Client: The target is a DUF2931 family protein from Niabella: MSKIYFLIALGIIILPGCKKDKPEPDRCKNCRIAYKPNVYLYPLKETDLQVELSFPLGGSVIASIPAYHTGWKVRVAPSGKIDGQYDYLFYESQQPDNWQKNAGHVVSRDSLQQFFETDMAACQFKPKEISDFINYWIPRLKEAPYYAVYPQEKSIIDKLIRLHFSEQPDAVLRLFYLVKALDRPIKLSPYNKRETVLRHGFHVAEWGVILEP

The starting design is a 67-residue minibinder: NAEEIEDLISKLIPAYRDLQAAIEEAGGNPTRKQKRQMRLLIDHMEDLARRLAPAMADYMMEELRRQ

Structure prediction before any mutation:
Amino acid sequence: MSKIYFLIALGIIILPGCKKDKPEPDRCKNCRIAYKPNVYLYPLKETDLQVELSFPLGGSVIASIPAYHTGWKVRVAPSGKIDGQYDYLFYESQQPDNWQKNAGHVVSRDSLQQFFETDMAACQFKPKEISDFINYWIPRLKEAPYYAVYPQEKSIIDKLIRLHFSEQPDAVLRLFYLVKALDRPIKLSPYNKRETVLRHGFHVAEWGVILEP
Amino acid sequence: NAEEIEDLISKLIPAYRDLQAAIEEAGGNPTRKQKRQMRLLIDHMEDLARRLAPAMADYMMEELRRQ
């Protein structure tokens, strides 16, 4: 218990002291960070699986758990447990800002949890996958009274961040949200389109967030 | 419930090991990439810890009510 608090405190001290970075050669001027996409894997039987990311318009993995290296090589149970330790693979990546901002929803801070729970359930995410999203993201979206939320479905995500598997899934569900903090409501065209994914056989689900400054 | 607590602890242990390894590898002067990785590990551990404390509290209160 004390080591966990010590490690958290040490990380806080190190991170604030190192945040003043100048632009670097590998820094993309018109890029966005995809924050903590979680990739859930549900094979029909326990299997060794290679999972890779590519960036058709440029970009790279900038952090990952477990470590990505040149691709994940993992053993996955039908329950989704990875190497007996992880419930999902997750990463951060940097890629060009080609996300859709044409349709979305303005959501008050107090309504964000209900919005995400309802929307993700309608997209066929499992309760555990939704609770993981809520537990991570709701505490991180509390500084503004309103948020603009722009759903990004598989047809958009694949153009920017593409998943590759050593064994092809029968279904792949991908949903990111581009989220922008607002001081007051704005007028947006509502997002009405939904890509239907029937999760069956070997299936994969992924969610993530892009923070718009 | 006890199953949720055990699950959260089982996830914290490998995250802790990964963070220790990242700190050792960095050697006190981490690169920008190493800082991003440590931040992700710390954020992950914070998320798990934030869920663990109330789960333990709820479990204890439930056990006391059964007495």

Where does it sit?

Consultant: The binder's second helix crosses the target's strand residues I62 to I65, F90 and E92, reaching a helical stretch from D132 to R140. Its first helix lies beside the target's loop at Q85 to D87. All structures and outcomes here come from a prediction model, and real binding may differ.

Client: The first step is L19->A/Q37->E. What do those binder residues touch?

Consultant: L19 has no lasting target contact, while Q37 hydrogen-bonds to the backbone of the target's S64. Predicted binding is reduced, and the variant cannot be placed reliably. Glutamate cannot donate a hydrogen bond as glutamine can, and alanine may loosen the binder's core, so either could be responsible.

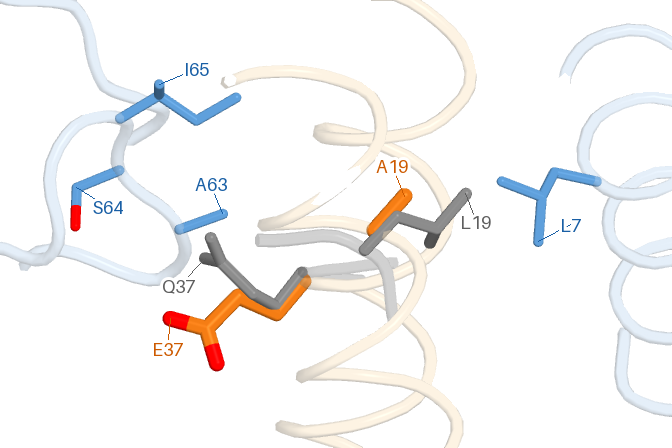
L19->A/Q37->E near the target's A63, S64 and I65, with old side chains gray, new ones orange and target residues blue. Dashes in these pictures mark polar contacts in a single prediction; the text follows the consensus of the predictions, so the two can differ.

Client: What about S10->R?

Consultant: S10 does not engage the target. Predicted binding is essentially unchanged. The pose moves, but arginine finds no partner either, so the starting sequence remains the working design.

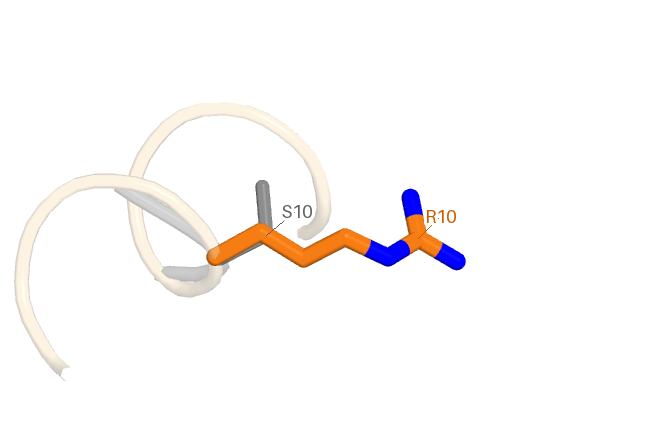
S10->R, with no target residue near enough to draw.

Client: And D18->E?

Consultant: D18 hydrogen-bonds to the target's Y86. Computed binding stays about level. Glutamate makes the same bond, so the extra length seems tolerated, but the substitution is not kept.

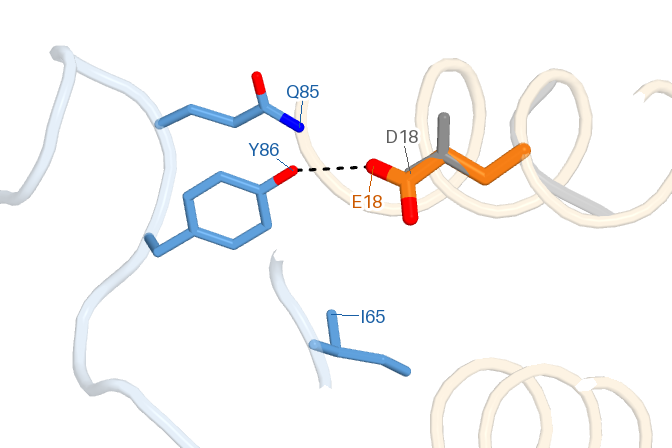
D18->E beside the target's I65, Q85 and Y86.

Client: How does the charge reversal R32->E fare?

Consultant: R32 forms a salt bridge with the target's E24 but also lies near the positive R27. The variant comes out about even in the prediction and is not adopted. E32 makes no lasting contact, and the binder's R36 now approaches R27. The bridge appears dispensable, perhaps because it is exposed to water.

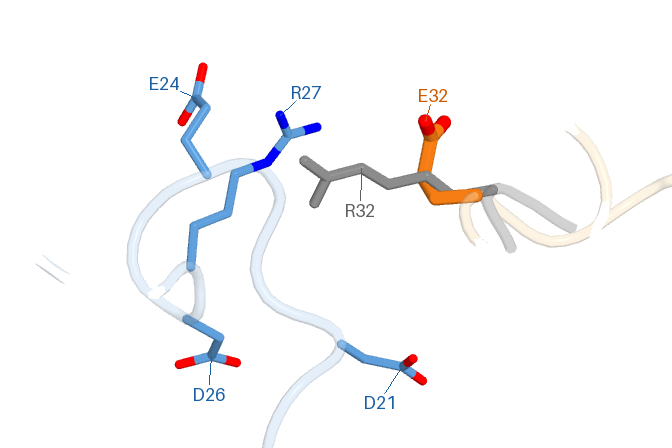
R32->E near the target's E24, D26 and R27.

Client: What happens with H44->I?

Consultant: H44 rests against the target's I65 and F90. The substitution is predicted to weaken binding sharply, and no trustworthy pose remains. This patch probably needs more than hydrophobicity: a flat ring may fit against F90 in a way that branched isoleucine cannot.

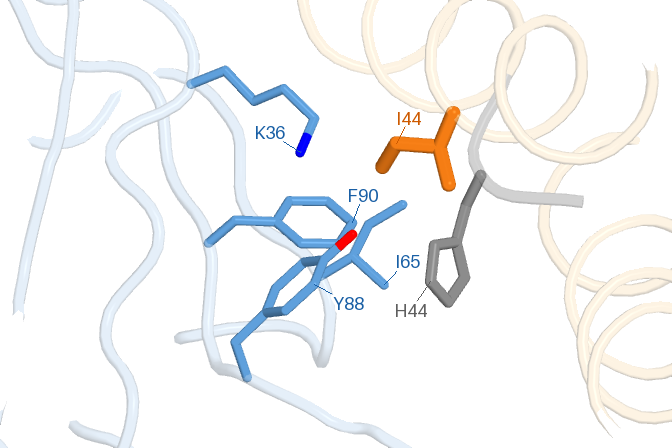
H44->I among the target's K36, I65, Y88 and F90.

Client: And K11->E/M45->P?

Consultant: K11 forms a salt bridge with the target's D87, close to the positive K81 and K128, while M45 has no regular target partner. Computed binding goes down steeply, and the model cannot settle on a placement. Glutamate could repel D87, and proline could distort the main contact helix right beside H44. This step cannot separate the two effects.

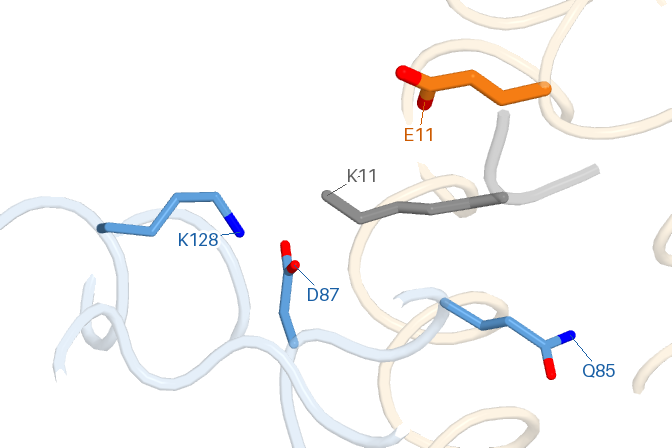
K11->E with the target's Q85, D87 and K128.

Client: What does I42->T/D43->K do?

Consultant: I42 grazes the target's L15, and D43 grazes Y136 and R140. The variant is a poorer predicted binder. T42 makes no lasting contact, and K43 only brushes R140. In a shifted pose, the binder's D47 gains a salt bridge to R140, but its D7 loses one to K81 and its R50 leaves P139. Lysine near R140 may be unfavorable, though threonine could also weaken the helix.

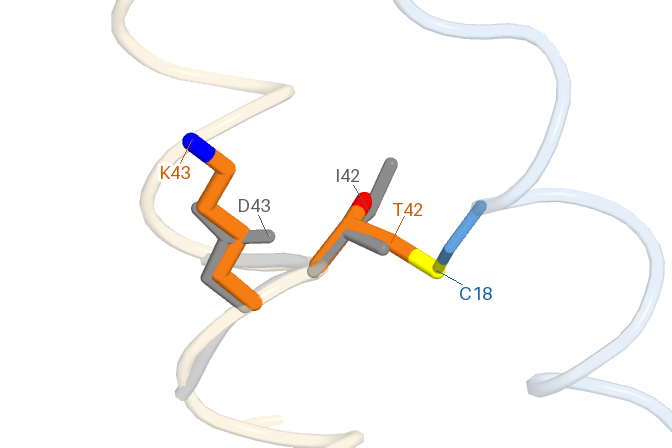
I42->T/D43->K, with the target's C18.

Client: What about P54->K?

Consultant: P54, in the second helix, stays clear of the target. Predicted binding is improved, and this becomes the working design. The pose shifts, yet K54 also stays clear, so direct contact does not explain the gain. Removing proline may regularize the helix that carries most of the interface.

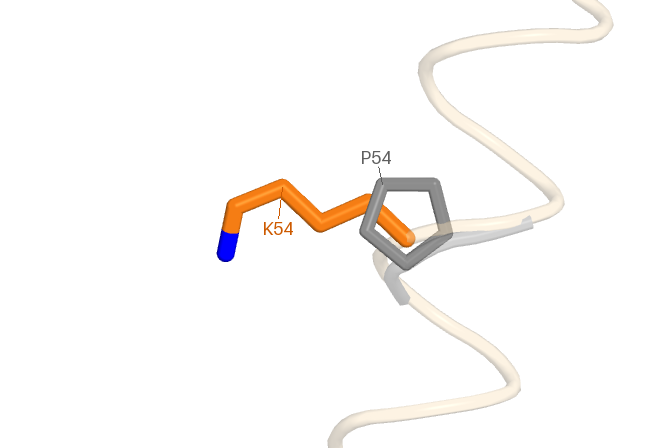
P54->K, with no target residue close enough to show.

Client: On that background, how does D18->V do?

Consultant: D18 now only skims the target's Y86. Predicted binding is about the same, so the aspartate stays. The pose moves and valine loses the contact. Together with the glutamate result, this suggests that position 18 contributes little.

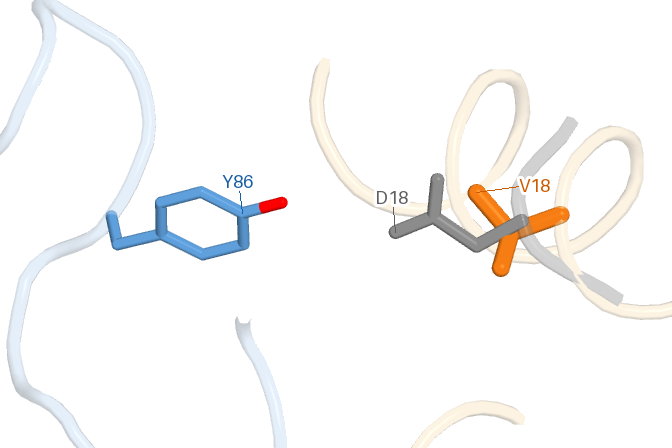
D18->V beside the target's Y86.

Client: And D47->Q?

Consultant: D47 lies against the target's Y136. This one comes out behind in the prediction. Glutamine still meets Y136, but the pose changes and the binder's R51 loses its salt bridge to D132. Aspartate may help position R51, one helical turn away.

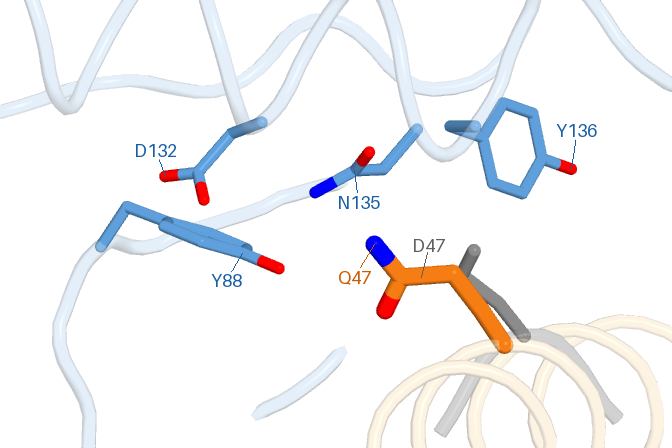
D47->Q among the target's Y88, D132, N135 and Y136.

Client: What comes of K11->N/R50->M?

Consultant: K11 pairs with the target's D87. R50 hydrogen-bonds to the backbone of N135 and leans on P139, near the positive R140. Computed binding goes down. In the altered pose, N11 hydrogen-bonds to D87 and the binder's P14 reaches Y86, but M50 loses hold of the target. The missing salt bridge, the missing arginine contacts or both could account for it.

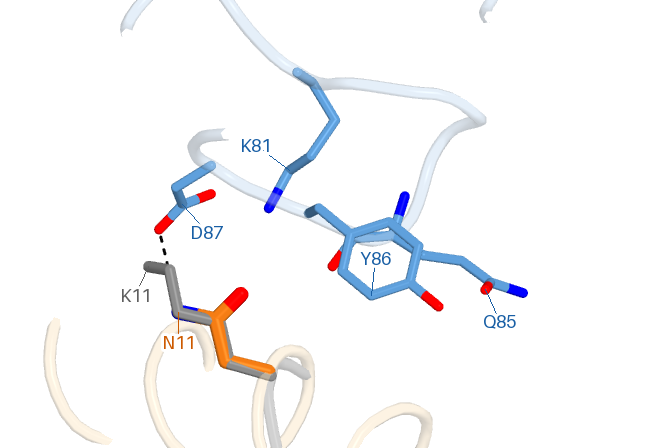
K11->N near the target's K81, Q85, Y86 and D87.

Client: How about L12->M?

Consultant: L12 makes no sustained contact with the target. The substitution is predicted to weaken binding. The pose moves and methionine makes none either, so the contacts leave this unexplained. Packing within the binder may be involved.

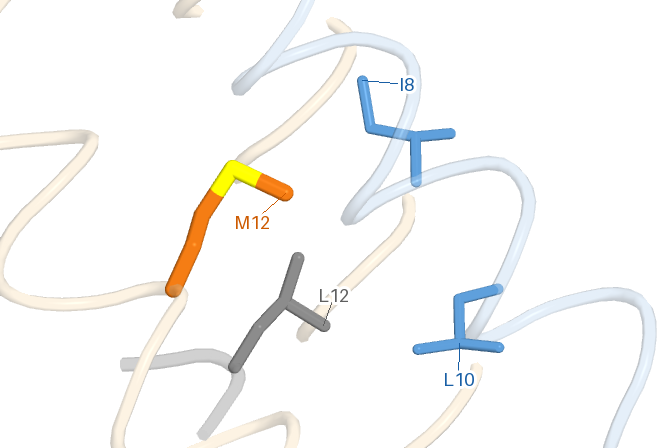
L12->M, with the target's I8 and L10.

Client: And R50->Q/L52->I?

Consultant: R50 has those contacts with the target's N135 and P139, while L52 has no target partner. Predicted binding is reduced. The binder shifts, Q50 only skims N135, P139 and R140, and I52 remains unengaged. Both variants lacking R50 fall behind, suggesting that its reach and hydrogen bonding matter, but each carries a second substitution.

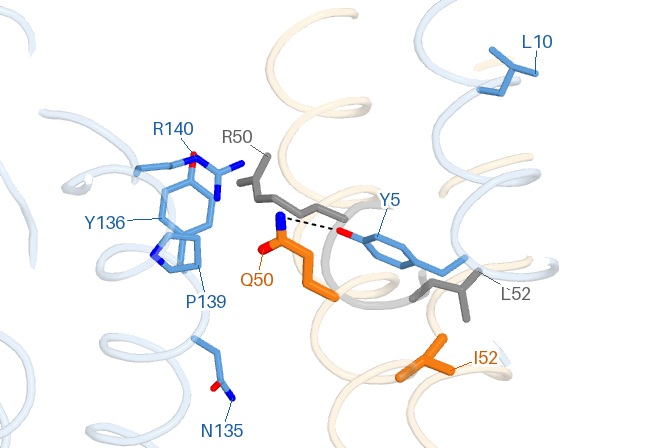
R50->Q/L52->I, with target residues including N135, P139 and R140.

Client: What does P14->V/K33->L do?

Consultant: P14 sits against the target's Q85, and K33 just reaches I62. The pair comes out ahead in the prediction, and both enter the working design. V14 meets Q85 and Y86, while L33 nestles against P25 and I62. As the pose adjusts, the binder's T31 touches E24, its R32 gains a backbone hydrogen bond with E24, and its R36 forms a salt bridge with E92. Better nonpolar contact and removal of another helical proline are both plausible reasons, and neither substitution can be credited alone.

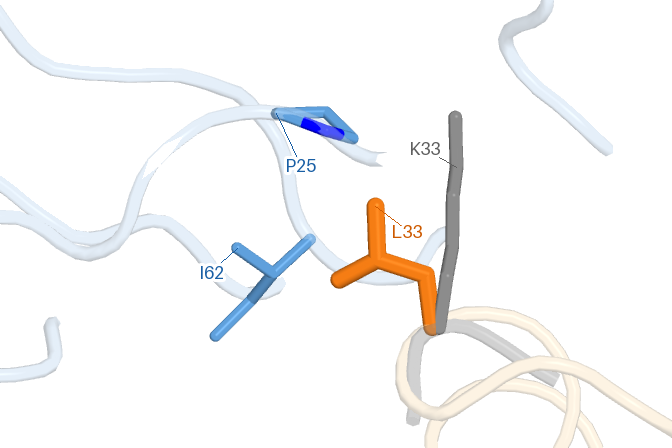
K33->L beside the target's P25 and I62.

Client: And L40->F?

Consultant: L40 lies on the target's strands, touching A63, S64, I65, F90 and E92. The variant is a better predicted binder and becomes the working design. Phenylalanine keeps those contacts and adds K36 and Y91, probably filling space that leucine leaves open. The binder's D43 also gains a hydrogen bond to Y136 and a salt bridge to R140, and its R50 settles against P139.

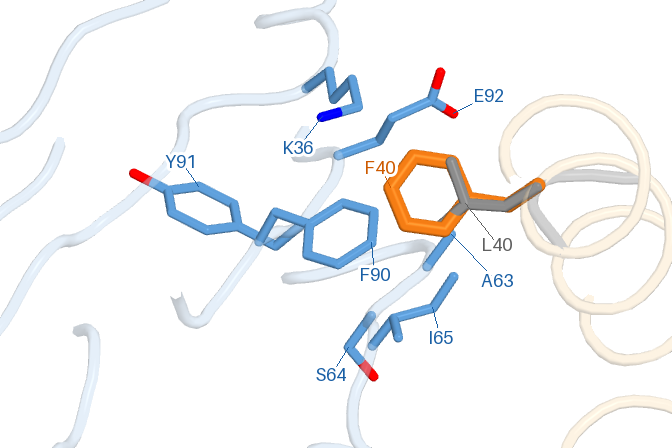
L40->F amid the target's K36, A63, S64, I65, F90, Y91 and E92.

Client: Which design is best overall?

Consultant: The one carrying P14->V/K33->L/L40->F/P54->K. Its predicted binding is greatly improved over the start, and its interface is modelled with confidence. Its sequence is: NAEEIEDLISKLIVAYRDLQAAIEEAGGNPTRLQKRQMRFLIDHMEDLARRLAKAMADYMMEELRRQ

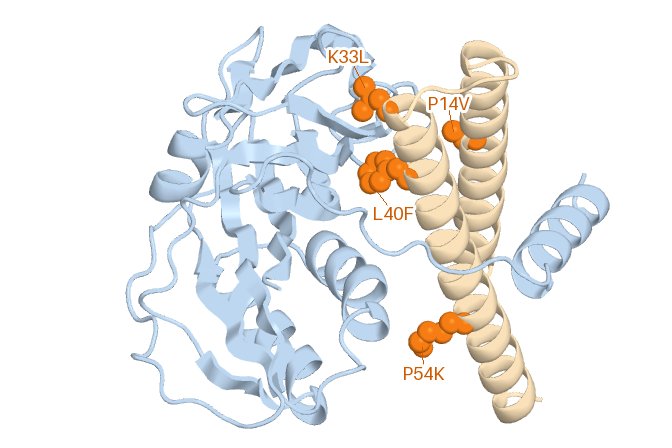
The whole final complex, with the target pale blue, the binder pale orange and the side chains that differ from the start as orange spheres.

Client: So what does this target want from a binder?

Consultant: The predictions favor a helix laid across the target's strands, with a large aromatic side chain at binder position 40 and histidine at 44, both against I65 and F90. The binder's L41 adds to that patch, Q37 bonds to the S64 backbone, and R36 pairs with E92. Toward the target's helix, they favor keeping the binder's D43 for R140, D47 for Y136, R50 for P139 and R51 for D132. Near the target's loop, K11 suits D87, and nonpolar side chains at binder positions 14 and 33 are favored as a pair. Positions 10, 18 and 32 tolerate the replacements tried.

The predictions argue against isoleucine at 44, glutamine at 47, methionine at 12 and proline in the main contact helix. Less certainly, since these changes come only in pairs, they discourage acids at 11 or 37, lysine at 43 and giving up the arginine at 50.